Substitutions in a Minibinder Against an OsmC Family Protein

The target was an OsmC family protein from Paenibacillus.

Target sequence: MQVTVKRMEPHRQVGNVRSQCIAIVQEDEQEVGVRSEELWLMALASGVGAEMERYAEERGWALSALQIEAQDERNDEGAIMDIKLYVTAEGLTAPQRGEMFGAVRPRCRLLRAVHPNLEIYFADRLVQD

Starting minibinder sequence: MSKSEEKRMIKKIKRSLKFVFEAIKGRSEKEKEEILTSALVYISVYFKVPLEFAEALAKEVAQ

Every structure and every effect on binding reported here came from computation rather than experiment.

The first step applied R15E+R27K+E31Q to the starting binder, which served as the template. R15, in helix 1, formed a salt bridge with target E119 and lay against Y121; R27, in the loop, hydrogen-bonded to the backbone of target R125; and E31, in helix 2, touched target L126. With these substitutions, recognition was predicted to continue essentially unaltered, and the template was kept. E15 faced a like charge and K27 lost its contact, but binder K12 took over the salt bridge to E119, which may have compensated.

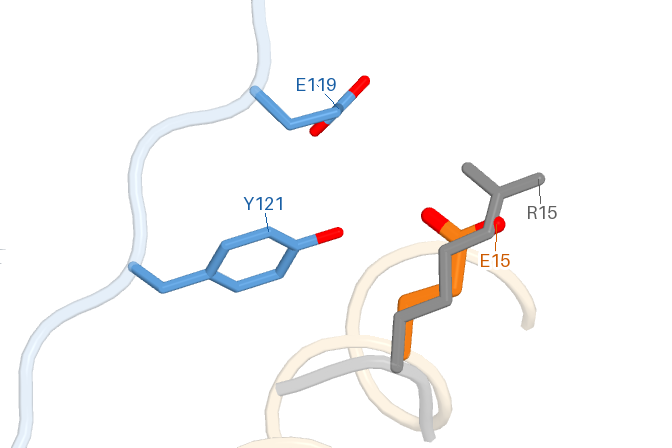
R15E beside target E119 and Y121, with the old side chain in gray, the new one in orange and target residues in blue. Each close-up shows one of several predicted models, with close polar atoms joined by dashes; the discussion ignores those that don't recur across predictions.

Step 2 tried R15K+S16D+Y42L. R15 paired with target E119, S16 grazed target Y121, and Y42, in helix 2, nestled among target G98, F101, G102, R105 and F122, hydrogen-bonding to R105. Binding dropped sharply, per the model, and the template stood. The variant could not be placed reliably on the target. Leucine may have been too small to replace the aromatic ring, although the other substitutions could also have contributed.

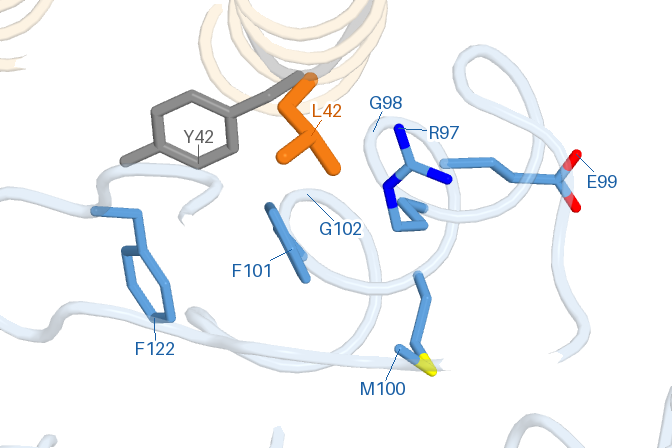
Y42L, overlaid on the template's pose, with target R97, G98, E99, M100, F101, G102 and F122.

Step 3 was S4R+S16Q+Y46F. In helix 1, S4 had no lasting contact and S16 only brushed target Y121; in helix 2, Y46 rested on target R105 and P106 and hydrogen-bonded to R105. The substitutions yielded a binder predicted to grip more firmly, and it became the template. R4 stayed clear of the target, and F46 kept the packing without the hydrogen bond. Q16 lay against target Y121 and hydrogen-bonded to the backbone of F122. Glutamine's longer reach to this strand was a plausible source of the gain, but it was not tested alone.

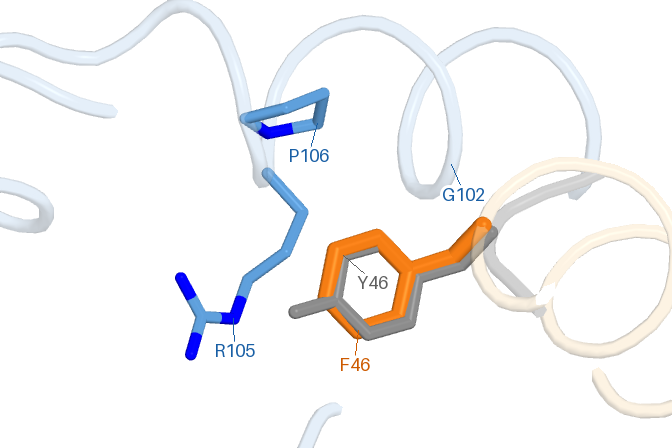
Y46F with target G102, R105 and P106.

Step 4, E34L+T37V+V45H, lay wholly in helix 2. E34 formed a salt bridge with target R97 and touched L126, T37 met target A94 and P95, and V45 covered target G102. Scored against the template, the variant's predicted binding was judged far worse, and it was set aside. V37 kept the threonine's contacts, but L34 retained only target L126, and H45 shifted to target E99. Depriving R97 of a polar partner and losing the close fit over a glycine were both possible costs.

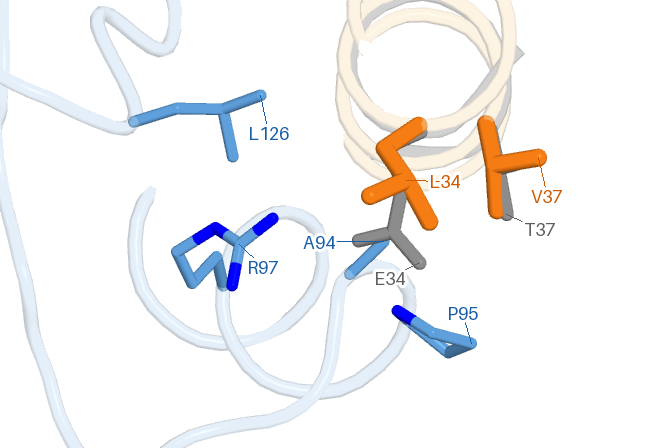
E34L and T37V with target A94, P95, R97 and L126.

Step 5 made E31Q alone, where the glutamate leaned on target L126. With this substitution, recognition was expected to remain much the same, so the template did not change. Q31 added contact with target D129 and a hydrogen bond to the backbone of V127. Meanwhile, binder R27 moved its backbone hydrogen bond from target R125 to L126, and binder E34 and S38 lost some packing. Gains and losses apparently cancelled.

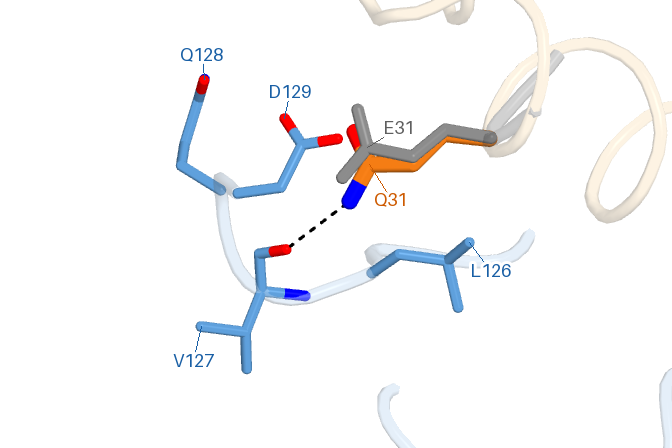
E31Q with target L126, V127, Q128 and D129.

Step 6 tried L40K, at a helix 2 position that did not consistently touch the target. Modelled binding held steady, and L40 was retained. The lysine found no partner either, which suggested that the position lay outside the interface.

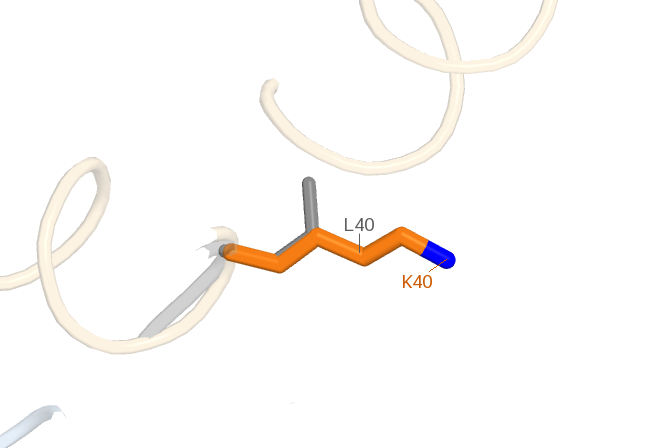
L40K, with no target residue near enough to draw.

Step 7 was R15N+E34M+V45L. R15 and E34 formed salt bridges with target E119 and R97, respectively, and V45 sat over target G102. The resulting binder was predicted to grip far less firmly than the template and was discarded. Both bridges disappeared, L45 moved to target E99, and binder R27 lost its hydrogen bond to the backbone of target R125. As in step 4, a nonpolar residue at 34 came with a larger one at 45, so either could have been responsible, as could N15.

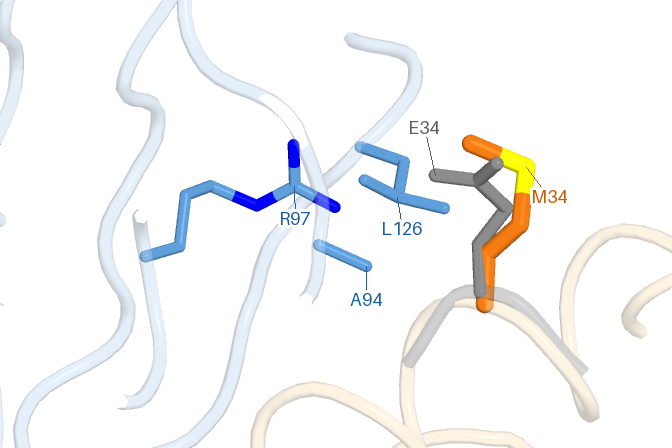
E34M with target A94, R97 and L126.

Step 8 combined R27E+S38G+V41T. R27 held the backbone of target R125. In helix 2, S38 touched target A94 and hydrogen-bonded to D124, while V41 lay across target P95, G98 and E99. The variant's computed binding was judged much worse than that of the template, which remained in place. T41 kept the valine's neighbors, but E27 disengaged and G38 only skimmed the surface. The lost hydrogen bonds probably mattered, and glycine may also have destabilized the helix.

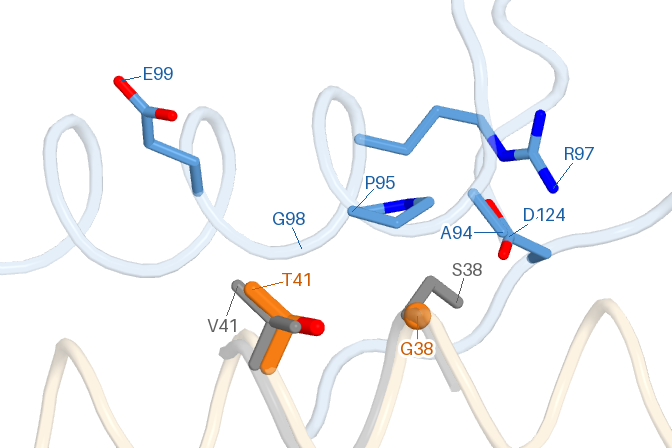
V41T and S38G with target A94, P95, R97, G98, E99 and D124.

Step 9 was K12V+Q16Y+R27Q. K12 scarcely reached target E119, Q16 engaged target Y121 and the backbone of F122, and R27 bonded to the backbone of target R125. Once these substitutions were made, recognition was predicted to deteriorate severely, and they were not carried forward. No dependable bound arrangement emerged to show why. One possibility was that a bulky tyrosine could not reproduce glutamine's hydrogen bond to the strand.

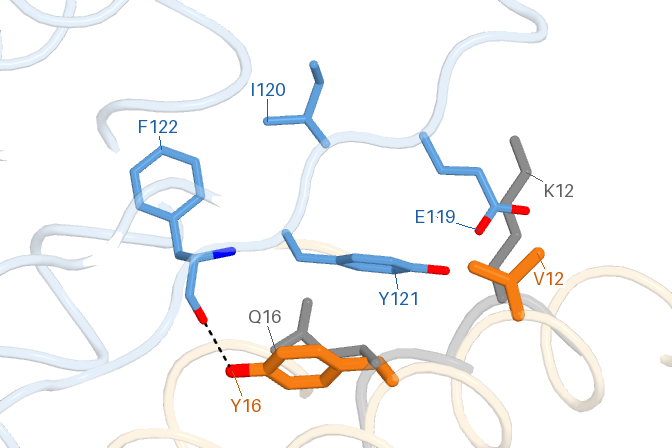
Q16Y and K12V with target E119, I120, Y121 and F122.

Step 10 tried F46Y, returning a hydroxyl to the ring that rested on target R105 and P106. Binding stayed level, per the model, and the template kept F46. The hydrogen bond to R105 reappeared without evident benefit, so either ring seemed sufficient. This also implied that the gain in step 3 owed more to S16Q or S4R than to Y46F.

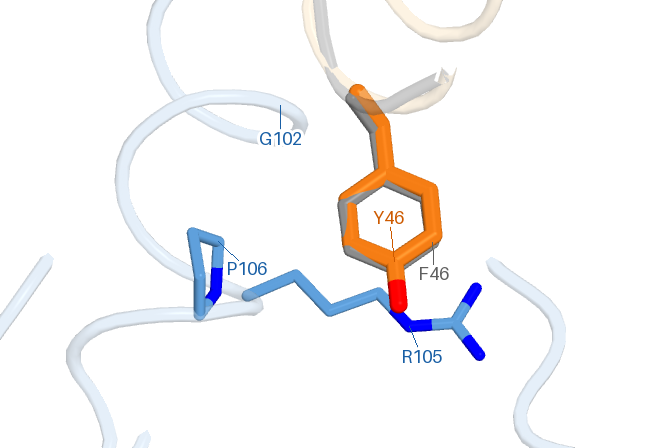
F46Y with target G102, R105 and P106.

Step 11 was F19I+I35L+S38D. F19, in helix 1, spanned the target's strands at K84, Y86, Y121, F122 and A123. In helix 2, I35 touched target D124 and L126, and S38 hydrogen-bonded to D124. The combination yielded a binder with a far weaker predicted grip, and the template stood. The model could not settle on a bound position. Isoleucine probably covered less of the strands than the flat ring had, and D38 would have brought a negative charge up to target D124, but these effects were not separated.

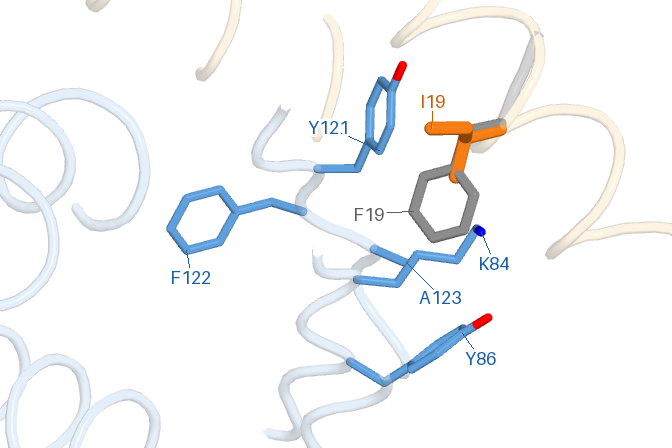
F19I, overlaid on the template's pose, with target K84, Y86, Y121, F122 and A123.

Step 12 made I24Q, at a helix 1 position with no persistent target contact. When the variant was scored against the template, its predicted binding was judged better, and it became the new template. Q24 made no persistent contact either, so the interface offered no explanation for the gain.

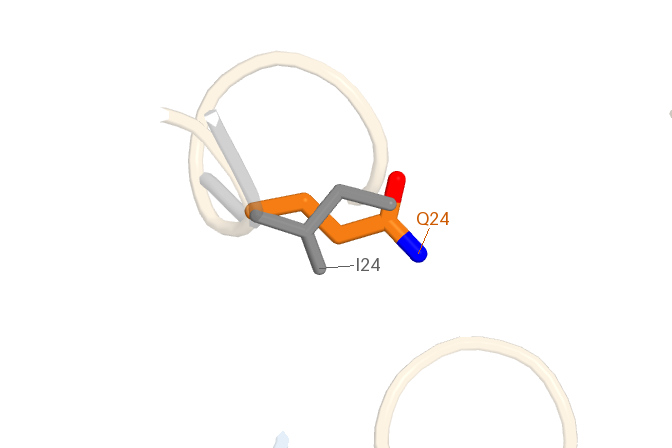
I24Q, with no target residue near enough to draw.

Step 13 was K18E+E31Q+E34S. K18, in helix 1, had no regular partner on the target; E31 and E34 both touched target L126, and E34 formed the salt bridge with target R97. With these substitutions, recognition was predicted to improve, and all three entered the template.

E18 remained out of contact, S34 hydrogen-bonded to target R97, and Q31 bonded to the backbone of target V127 and met D129. Binder K30 also reached D129, while binder I35 moved from target D124 and L126 to V127. Binder R15 lost its bridge to target E119, so neither salt bridge appeared essential. Unlike leucine or methionine, serine still gave R97 a polar partner, and removing two glutamates may have eased the approach to the target's acidic C-terminal end. No single substitution could be credited, and E31Q alone had made little difference in step 5.

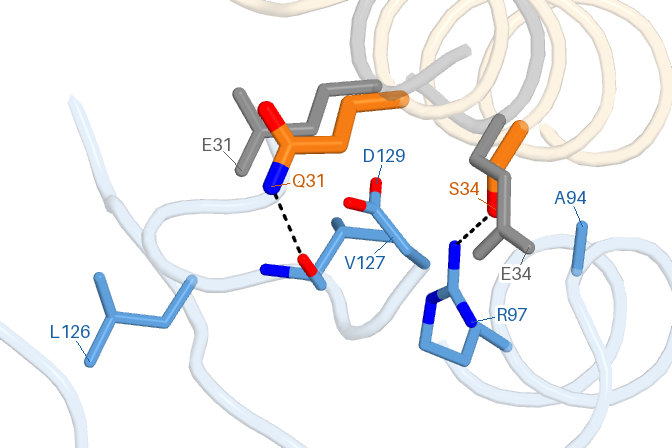
E34S and E31Q with target A94, R97, L126, V127 and D129.

Step 14 tried F19V+Q31M+Y42R. F19 covered the target's strands, Q31 held the backbone of target V127, and Y42 lay between the target's helix and F122. Modelled binding fell steeply, and the template was kept. The variant had no trustworthy placement. Removing both aromatic rings was a likely cause, perhaps compounded by an arginine near target R105 and by methionine's inability to replace the glutamine's hydrogen bond.

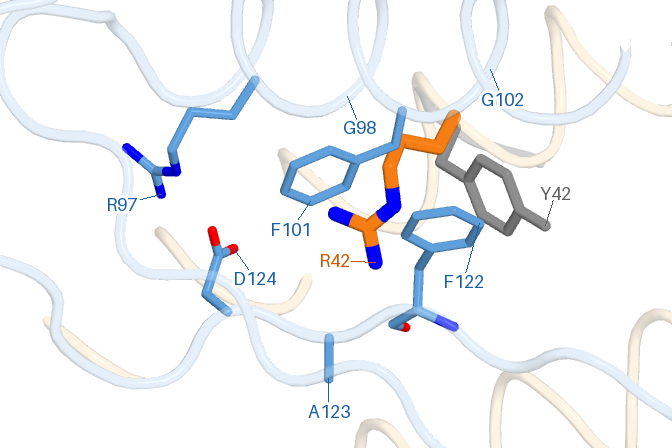
Y42R, overlaid on the template's pose, with target R97, G98, F101, G102, F122, A123 and D124.

Step 15 made S38N alone. The serine touched target A94 and hydrogen-bonded to both D124 and the backbone of G98. The substitution yielded a binder expected to hold the target far less firmly, and S38 stayed. N38 pressed against target A94, F101 and D124 but made neither hydrogen bond. The site appeared to need a small hydroxyl side chain, a reading consistent with the variants carrying glycine and aspartate.

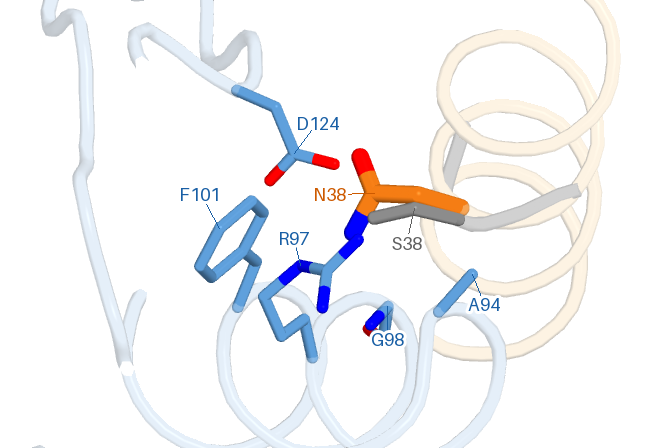
S38N with target A94, R97, G98, F101 and D124.

Step 16 was S28Y, at a loop serine that hydrogen-bonded to target D129. The variant's computed binding was judged worse than the template's, and it was not adopted. Y28 made no stable contact, binder K30 and Q31 lost touch with D129, and binder R27 released the backbone of target R125. Binder Q31 and I35 settled against target L126 instead. The large ring seemed to have disturbed the fit between the binder's loop and the target's tail.

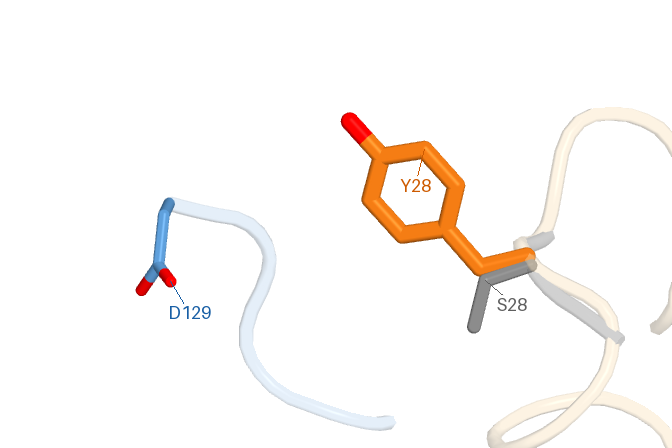
S28Y with target D129.

Step 17 combined V20A+K30R+I35F. V20, in helix 1, lightly touched target F122, while K30 and I35, in helix 2, met target D129 and V127, respectively. With these substitutions, recognition was predicted to deteriorate, and the template was retained. A20 and R30 fell out of contact, F35 lay against target D124 and R125, and binder Q31 lost its hold on target V127 and D129. The larger phenylalanine may have displaced the tail, although its effect was not isolated.

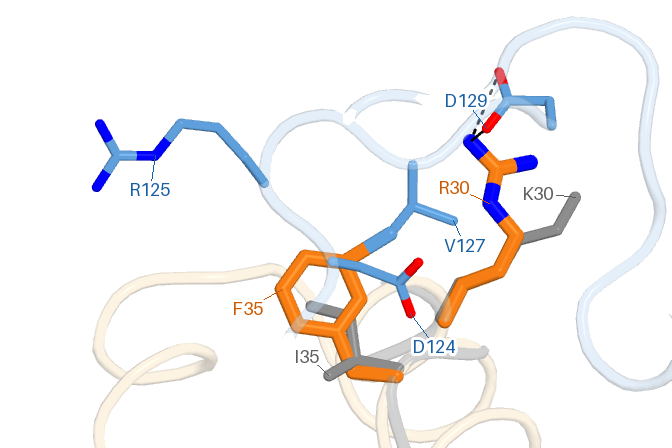
I35F and K30R with target D124, R125, V127 and D129.

Step 18 tried Q16R+F19Y+Y42F. Q16 bonded to the backbone of target F122, F19 lay across the strands around target Y121, and Y42 fitted against the helix around target F101. Binding dropped sharply, per the model, and the template stood. No reliable complex was obtained, leaving the cause uncertain. Arginine may have lost the backbone hydrogen bond, or the aromatic sites may have been sensitive even to adding or removing a hydroxyl.

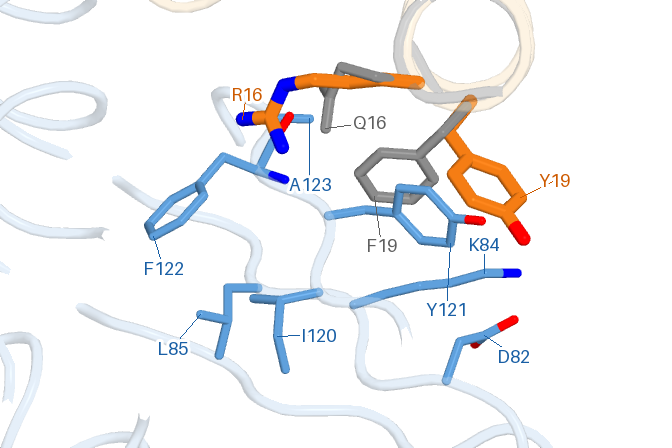
F19Y and Q16R, overlaid on the template's pose, with target D82, K84, L85, I120, Y121, F122 and A123.

The best design was therefore the template from step 13, carrying S4R+S16Q+K18E+I24Q+E31Q+E34S+Y46F. It was predicted to bind far better than the starting design, and its interface was modelled with confidence.

Final sequence: MSKREEKRMIKKIKRQLEFVFEAQKGRSEKQKESILTSALVYISVFFKVPLEFAEALAKEVAQ

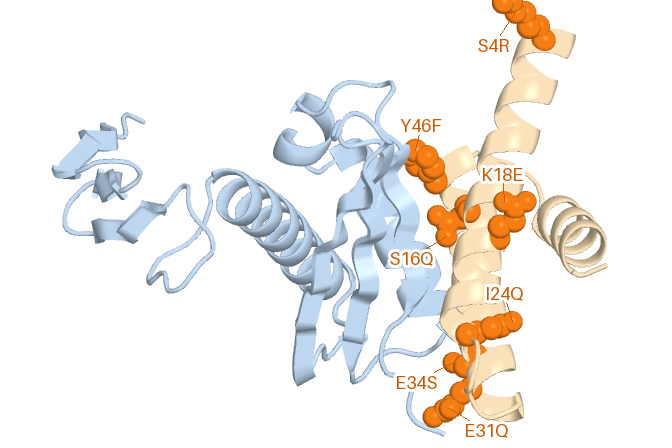
The final complex, with the target in pale blue, the binder in pale orange and the side chains that differ from the start as orange spheres.

Against this target, the predictions favored an interface built around binder F19, lying across the target's strands, and Y42, fitted against the target's helix at G98 and G102. Every variant that altered either fared far worse, though always alongside other substitutions. The clearest single requirement was a small hydroxyl at binder 38, with serine bonding to target D124 and the backbone of G98. Along the same target helix, the favored design kept compact side chains at binder 37, 41 and 45, and either phenylalanine or tyrosine served at 46.

Around this core, the predictions favored uncharged hydrogen-bonding side chains: Q16 for the backbone of target F122, S34 for target R97, and S28 and Q31 for the target's tail, supported by binder R27, K30 and I35. They also favored Q24, for no visible reason, and did not require the original salt bridges. They argued against asparagine at 38 and tyrosine at 28 and, less certainly because the substitutions came in groups, against glycine or aspartate at 38, nonpolar residues at 34, and bulkier side chains at 16, 35 and 45.